Engineer: The target is the Ig-like V-type domain of Lachesin from Schistocerca americana: PTISYISQEQIKDIGGTVELECSVQYAQDYPVLWMKVDRNRQVDPLPISTGSSLIIRDSRFALRYDTASSTYTLQIKDIQETDAGFYQCQVIIGLNNKITAEVDLQ

The starting design is a 79-residue minibinder: SSVEEEIREIERKLRRFRRELIVLEFELEEHIAIFREAVRAGDRARARRQRQAVEELREAIAQKRRDIAYLERALRALQ

Predicted structure:
């Protein structure tokens, strides 16, 4: 499996909306996760979603999957300062094997 | 290093392990769903691969739960 596209760095104002896209190929047999990773590693990684399901319990977050483009889109509404950080798209091939791409949200 | 510092370190580990457990549990459910799809489609090779992933995840989840329980006991002993 591969990640064929990940959104470029996003700079958004507080209160705005962002969509982060991760397009995958040959990944139908593997979980695809969105994870938030702290820039300074001061906070443990925060799982947001797997496949088309949200793990996070924050109503500002939404996830959609487009089968035609094989794209997982994470939407965050009403952006707050605490949303800043790295968002990783991970394709989980095995317990210790994953493909990762990340996008910075500022 | 004080007892207070040890407590804080165990608490950080517990937060990390609990989040890791949540992810493993979601991964397990996703592999189970793929397994069911493979069975419906008659794709025996795909089903076998997915069953193996489920078995590995179940063991990893069980181990993570044991690790969490150990840390919870250690934390209680320090308080």
């Amino acid at each position: 499996p591969t990640i064929s596209y990940i959104s470029q760095e996003q700079i958004k104002d507080i209160g705005g909306t962002v969509e982060l896209e991760c397009s995958v190929q040959y990944a139908q047999d593997y979980p695809v996760l969105w994870m938030k990773v702290d820039r300074n590693r001061q906070v443990d990684p925060l799982p947001i979603s797997t496949g088309s399901s949200l793990i996070i319990r924050d109503s500002r977050f939404a996830l959609r999957y487009d089968t035609a483009s094989s794209t997982y889109t994470l939407q965050i509404k009403d952006i707050q300062e605490t949303d800043a950080g790295f968002y990783q798209c991970q394709v989980i091939i095995g317990l210790n094997n994953k493909i990762t791409a990340e996008v910075d949200l500022q | 290093s004080s007892v207070e510092e040890e407590i804080r370190e165990i608490e950080r580990k517990l937060r990390r392990f609990r989040r890791e457990l949540i992810v493993l549990e979601f991964e397990l459910e996703e592999h189970i769903a793929i397994f069911r799809e493979a069975v419906r489609a008659g794709d025996r090779a795909r089903a076998r691969r997915q069953r193996q992933a489920v078995e590995e995840l179940r063991e990893a989840i069980a181990q993570k739960r044991r690790d969490i329980a150990y840390l919870e006991r250690a934390l209680r002993a320090l308080q």

How do they meet?

Analyst: The structures and effects described here are unverified predictions from a structural model, not measurements. The binder's first helix lies across the target's Pro47, Thr50, Ile55, Pro31 and Ile92, a largely nonpolar surface flanked by the acidic loop residues Asp44 and Asp29. From the second helix, Arg46 and Arg49 form salt bridges with target Asp29, and Ala60 rests on target Leu95.

Engineer: The first trial combines F26N, E27F and I34W in the binder's first helix. What happens?

Analyst: Phe26 originally lies against target Thr50 and Ile55, Glu27 against target Pro31 and Ile92, and Ile34 against target Asp29. The calculation strongly disfavors the combination. No reliable placement of the binder emerges, and this trial cannot single out a cause. The start remains the working design.

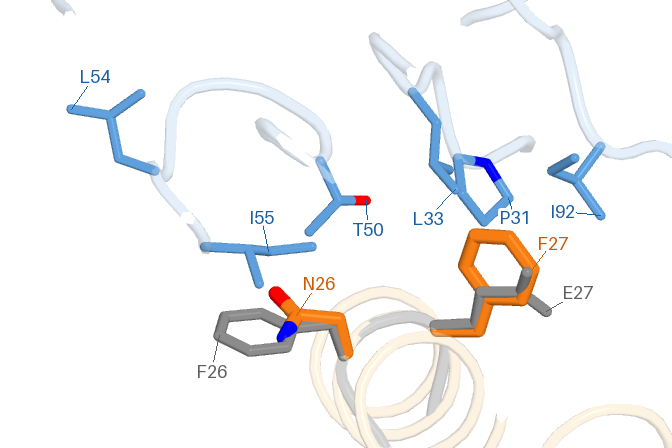
E27F and F26N laid onto the earlier pose near target Pro31, Thr50, Ile55 and Ile92, with old side chains gray, new ones orange and target residues blue. Throughout, dashed lines are the polar contacts of just the one model drawn; the description keeps to bonds found in a majority of the models.

Engineer: What about I34W alone, replacing the isoleucine beside target Asp29?

Analyst: It is predicted to destabilize the complex greatly and is dropped. The binding position is again uncertain. Perhaps the bulky indole is hard to accommodate with the rest of the starting interface unchanged.

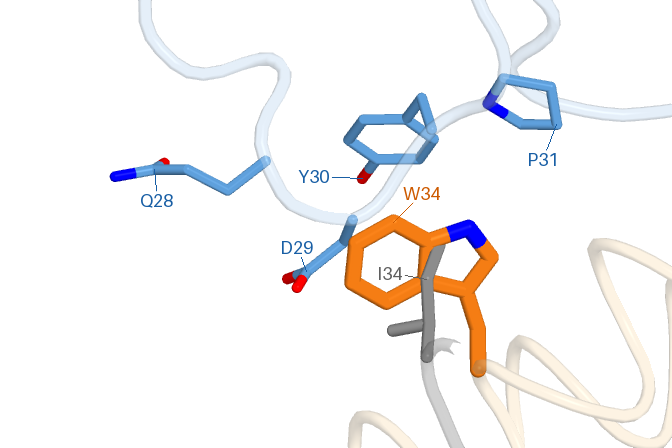
I34W beside target Gln28, Asp29, Tyr30 and Pro31.

Engineer: E56D shortens a second-helix glutamate that grazes target Leu95. Does that matter?

Analyst: Predicted stability is about the same, so Glu56 stays. Aspartate keeps both the charge and the glancing contact, which probably leaves little to gain or lose.

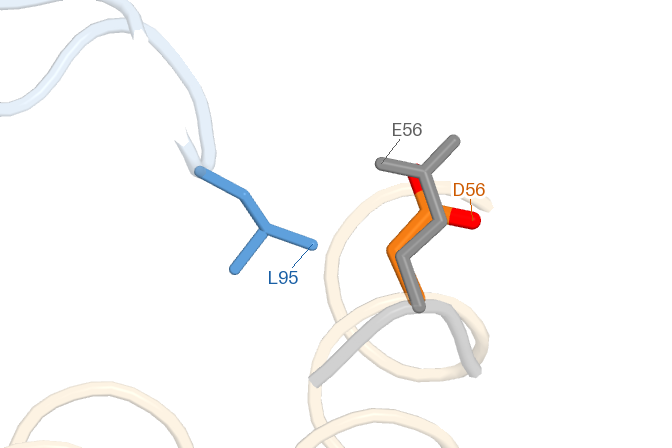
E56D near target Leu95.

Engineer: How do I10L, R19L and I34W fare together?

Analyst: All sit in the first helix. Ile10 has no lasting target contact, Arg19 hydrogen-bonds to the target backbone at Asp44 and Pro45 and leans on Pro47, and Ile34 meets target Asp29. The set is predicted to stabilize the complex and becomes the working design.

Leu10 stays off the interface, Leu19 keeps target Pro47 without the hydrogen bonds, and Trp34 spreads over target Asp29, Tyr30 and Pro31. Binder Gln50 loses its hydrogen bond to the backbone of target Asp29. Since I34W alone is disfavored, its effect depends on one or both leucines. Releasing the arginine's bonds may let the helix settle with room for the indole.

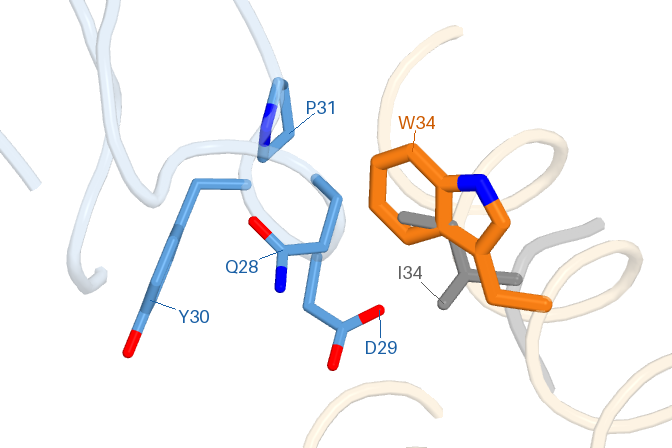
I34W with target Gln28, Asp29, Tyr30 and Pro31.

Engineer: Binder Phe26 now touches target Thr50, Ser53 and Ile55. What does F26N do?

Analyst: The calculation strongly disfavors it, so Phe26 remains. The variant finds no dependable arrangement on the target. A small polar amide probably cannot replace the ring's packing, on which this version of the interface seems to rely.

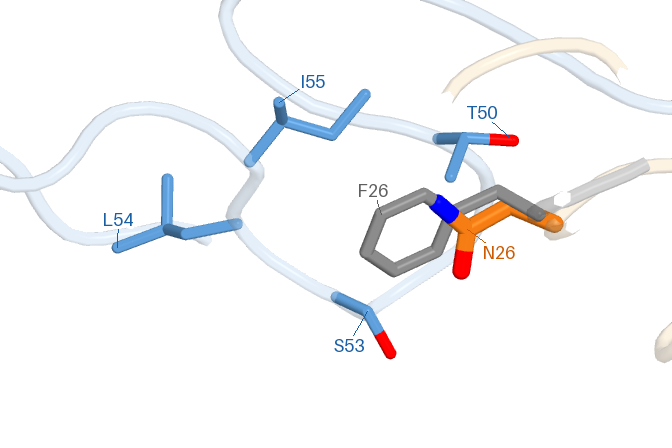
F26N near target Thr50, Ser53, Leu54 and Ile55.

Engineer: And A53H, at a second-helix alanine with no consistent target contact?

Analyst: That is predicted to destabilize the complex and is not kept. His53 only brushes target Ile93, while binder Phe26 loses target Ser53. The added bulk may nudge the binder without providing useful packing.

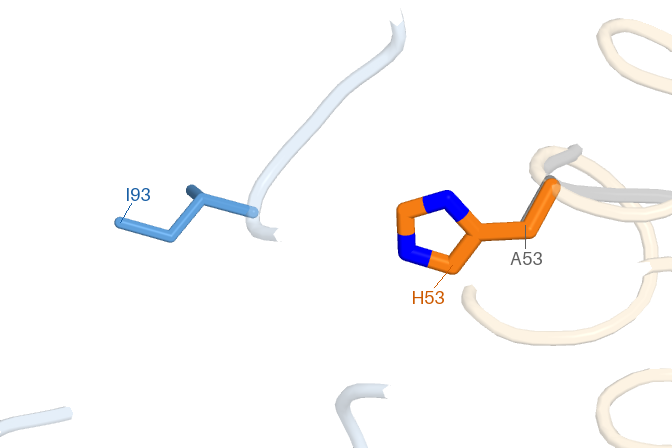
A53H near target Ile93.

Engineer: F26V puts valine in place of the ring on target Thr50, Ser53 and Ile55. How does it fare?

Analyst: A large destabilization is predicted, and Phe26 stays. The binder's placement becomes unreliable, so hydrophobicity alone appears insufficient here. Valine has a shorter reach, and its branching near the backbone suits a helix less well.

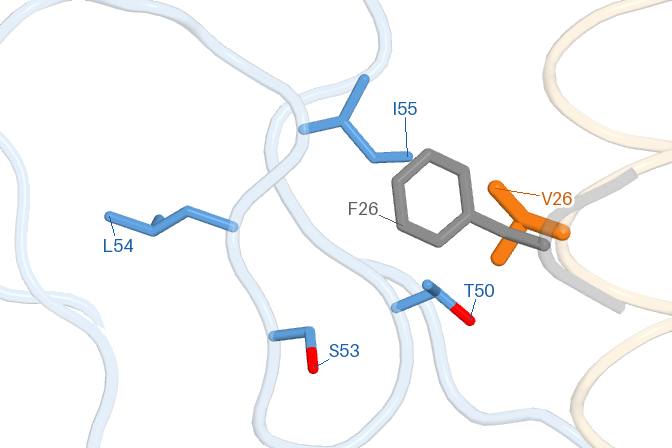
F26V near target Thr50, Ser53, Leu54 and Ile55.

Engineer: What comes of combining R12N, R49N and A60F?

Analyst: Arg12 in the first helix skims target Asp44. In the second, Arg49 pairs with target Asp29 and Ala60 touches target Leu95. The trial is heavily disfavored and discarded, with no trustworthy structure to inspect. Losing the salt bridge or crowding target Leu95 could be responsible, but neither is isolated.

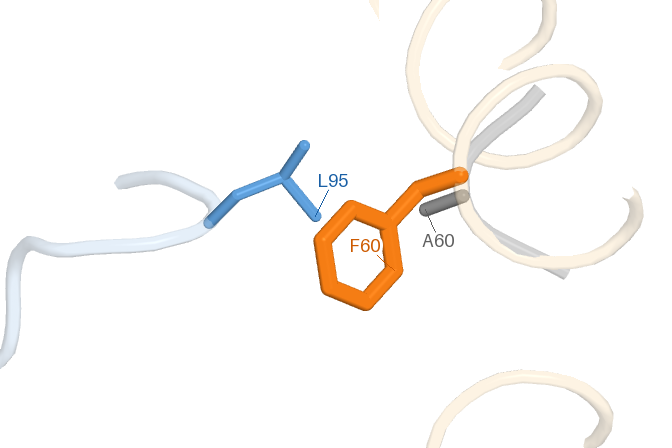
A60F laid onto the earlier pose near target Leu95.

Engineer: W34I restores isoleucine where tryptophan covers target Asp29, Tyr30 and Pro31. What follows?

Analyst: The reversal is predicted to destabilize the complex severely, so Trp34 is retained. No clear binding mode remains. With binder Leu10 and Leu19 present, the broad indole contact seems necessary, although the starting design prefers isoleucine. A side chain's value depends on the sequence around it.

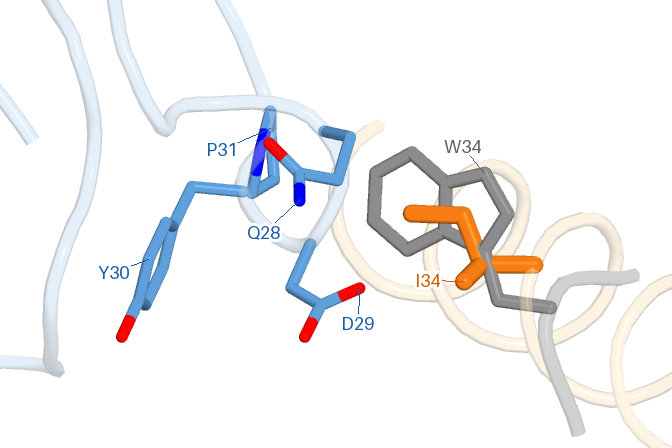
W34I beside target Gln28, Asp29, Tyr30 and Pro31.

Engineer: And W34R, replacing the same tryptophan on that target loop?

Analyst: The calculation strongly disfavors it, leaving the working design unchanged. Arginine could in principle pair with target Asp29, but no convincing placement appears. A flexible, charged chain is probably a poor substitute for a flat ring against target Tyr30 and Pro31.

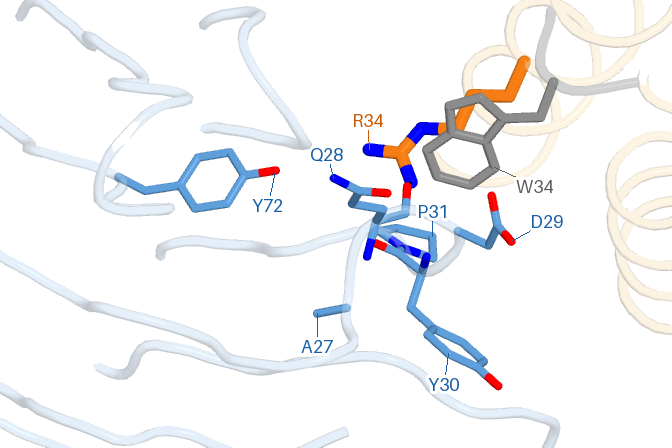
W34R near target Asp29, Tyr30, Pro31 and Tyr72.

Engineer: Binder Glu27 currently rests on target Pro31. What does E27F do alone?

Analyst: It is predicted to stabilize the complex greatly and joins the working design. Phe27 contacts target Pro31 and Ile92, and binder Glu30 gains packing against target Thr50. An aromatic ring likely suits this nonpolar patch better than a carboxylate, which is costly to remove from water. The same change is part of the disfavored first trial, so a combination can conceal a useful member.

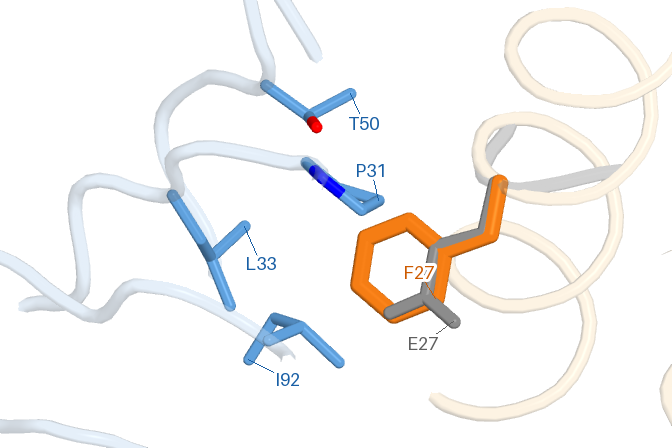
E27F among target Pro31, Leu33, Thr50 and Ile92.

Engineer: What about E4A, early in the first helix, where the glutamate has no regular target partner?

Analyst: The calculation is essentially indifferent, and Glu4 stays. Alanine also makes no lasting contact, as expected for a position away from the interface.

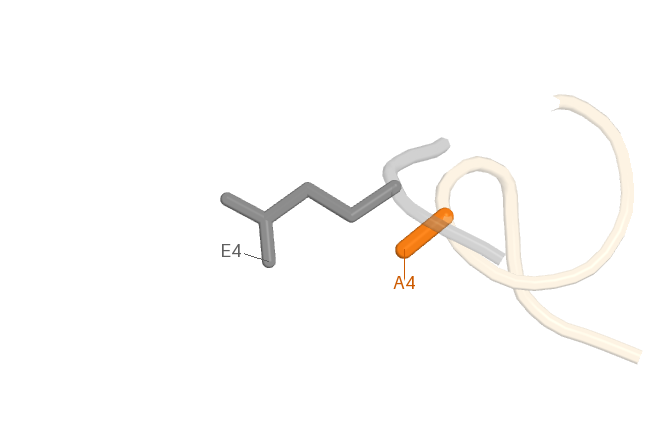
E4A, with no target residue close enough to be drawn.

Engineer: The next trial joins F26I, F27L and A53M. How does it compare?

Analyst: Beforehand, Phe26 covers target Thr50, Ser53 and Ile55, Phe27 covers target Pro31 and Ile92, and Ala53 has no persistent contact. The combination is disfavored and set aside. Ile26 loses target Ser53 and Leu27 loses target Ile92, while Met53 reaches target Gly94 and binder Leu57 picks up target Leu95. These second-helix contacts may not repay the reduced packing along the first, though the individual effects cannot be separated.

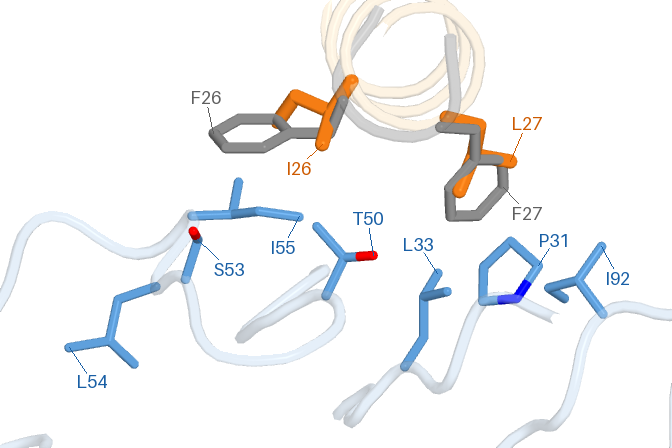
F26I and F27L near target Pro31, Thr50, Ser53, Ile55 and Ile92.

Engineer: R12E, F26R and F27L replace those same rings and the arginine grazing target Asp44. What is the result?

Analyst: Predicted stability hardly moves, and none is carried forward. Glu12 still skims target Asp44, Leu27 holds only target Pro31, and binder Glu30 loses its packing on target Thr50. Arg26 lies along target Thr50 and Ile55 and hydrogen-bonds to the backbone of target Leu54. Its long hydrocarbon stem and polar tip may together offset the losses.

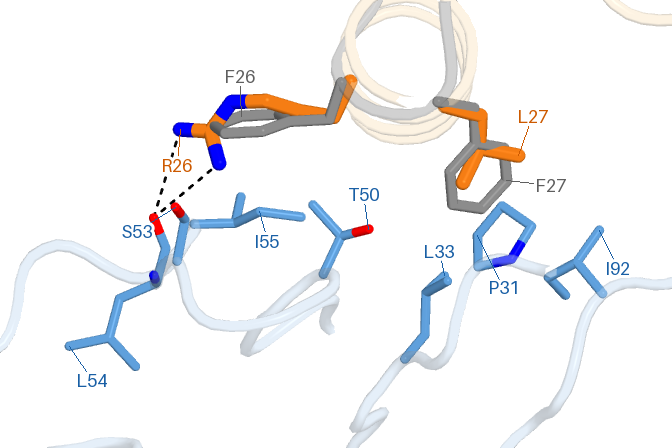
F26R and F27L near target Pro31, Thr50, Leu54, Ile55 and Ile92.

Engineer: What if F26K alone replaces the ring on target Thr50, Ser53 and Ile55?

Analyst: It is neither favored nor disfavored, so Phe26 remains. Lysine retains target Thr50 and Ile55, probably through its methylene groups, though binder Glu30 no longer packs against target Thr50. An aromatic ring appears dispensable at binder position 26 in this design.

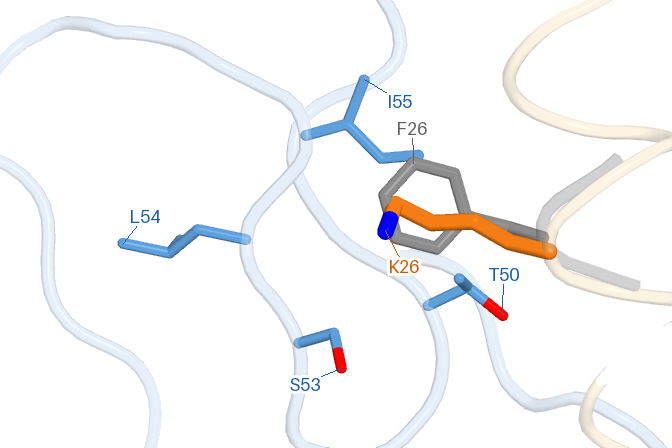
F26K near target Thr50, Ser53, Leu54 and Ile55.

Engineer: How about H31Y, Q50N and A60M together?

Analyst: His31 in the first helix touches target Pro31. In the second, Gln50 brushes target Asp29 and Ala60 meets target Leu95. The complex is predicted to be about as stable as before, and the working design stands.

The binder shifts, however. Tyr31 meets target Leu46, Pro47 and Ile55 and hydrogen-bonds to that proline's backbone. Met60 lies on target Ile55, and Asn50 has no sustained contact. This looks like an exchange of one arrangement for a comparable one.

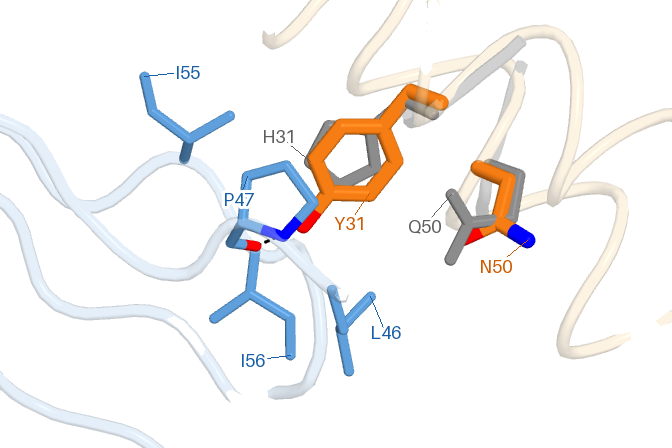
H31Y and Q50N, with the old binder laid onto the new pose, near target Leu46, Pro47, Ile55 and Ile56.

Engineer: And F26Q, again at the ring facing target Thr50, Ser53 and Ile55?

Analyst: The calculation shows no real preference, so Phe26 is kept. Gln26 touches only target Thr50, and binder Glu30 loses both its hydrogen bond and its packing there. The contacts do not explain why this costs so little. Binder Phe27 may make position 26 more forgiving, but asparagine and valine appear without the working design's full set of changes, so side-chain length could also matter.

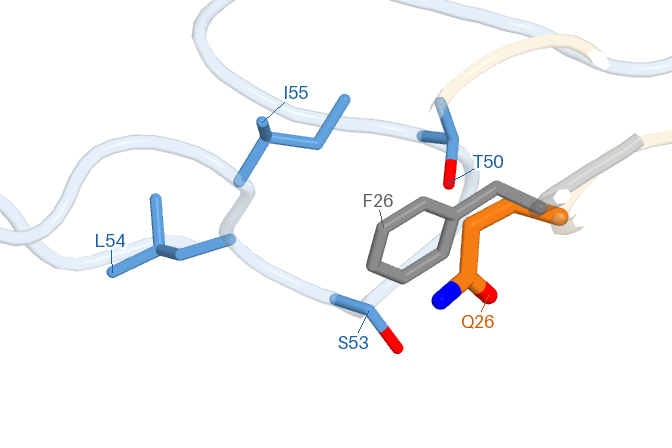
F26Q near target Thr50, Ser53, Leu54 and Ile55.

Engineer: Which design comes out best overall?

Analyst: The one carrying I10L, R19L, E27F and I34W, which the calculation strongly favors over the start: SSVEEEIRELERKLRRFRLELIVLEFFLEEHIAWFREAVRAGDRARARRQRQAVEELREAIAQKRRDIAYLERALRALQ

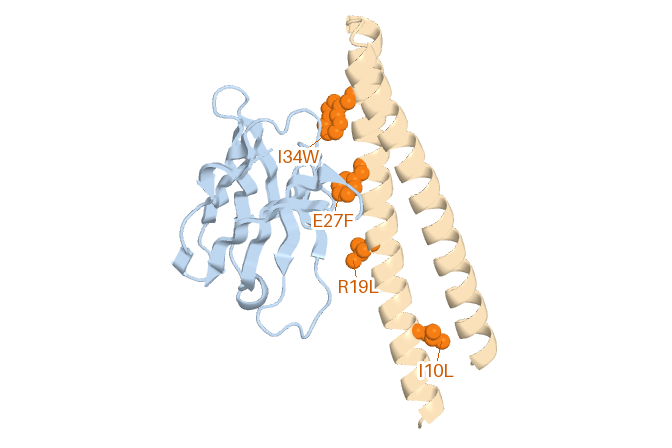
The final complex, with the target pale blue, the binder pale orange and the side chains changed by I10L, R19L, E27F and I34W as orange spheres.

Engineer: What does this target want from a binder?

Analyst: The predictions favor aromatic packing around target Pro31, with binder Phe27 extending to target Ile92 and binder Trp34 covering target Asp29 and Tyr30. That tryptophan is favored only in designs that also carry Leu10 and Leu19. Binder Leu19 and Val23 supply nonpolar contact with target Pro47. Binder position 26 suits a side chain that reaches target Thr50, either phenylalanine or, with Phe27 present, lysine or glutamine.

Polar contacts complete the modelled interface: binder Arg16 pairs with target Asp44, binder Arg46 and Arg49 with target Asp29, and binder Glu30 hydrogen-bonds to target Thr50, though no trial isolates their worth.

In the binder backgrounds tried, the predictions argue against short asparagine or valine at 26, a carboxylate at 27, histidine at 53, and isoleucine or arginine at 34 once the leucines are in place.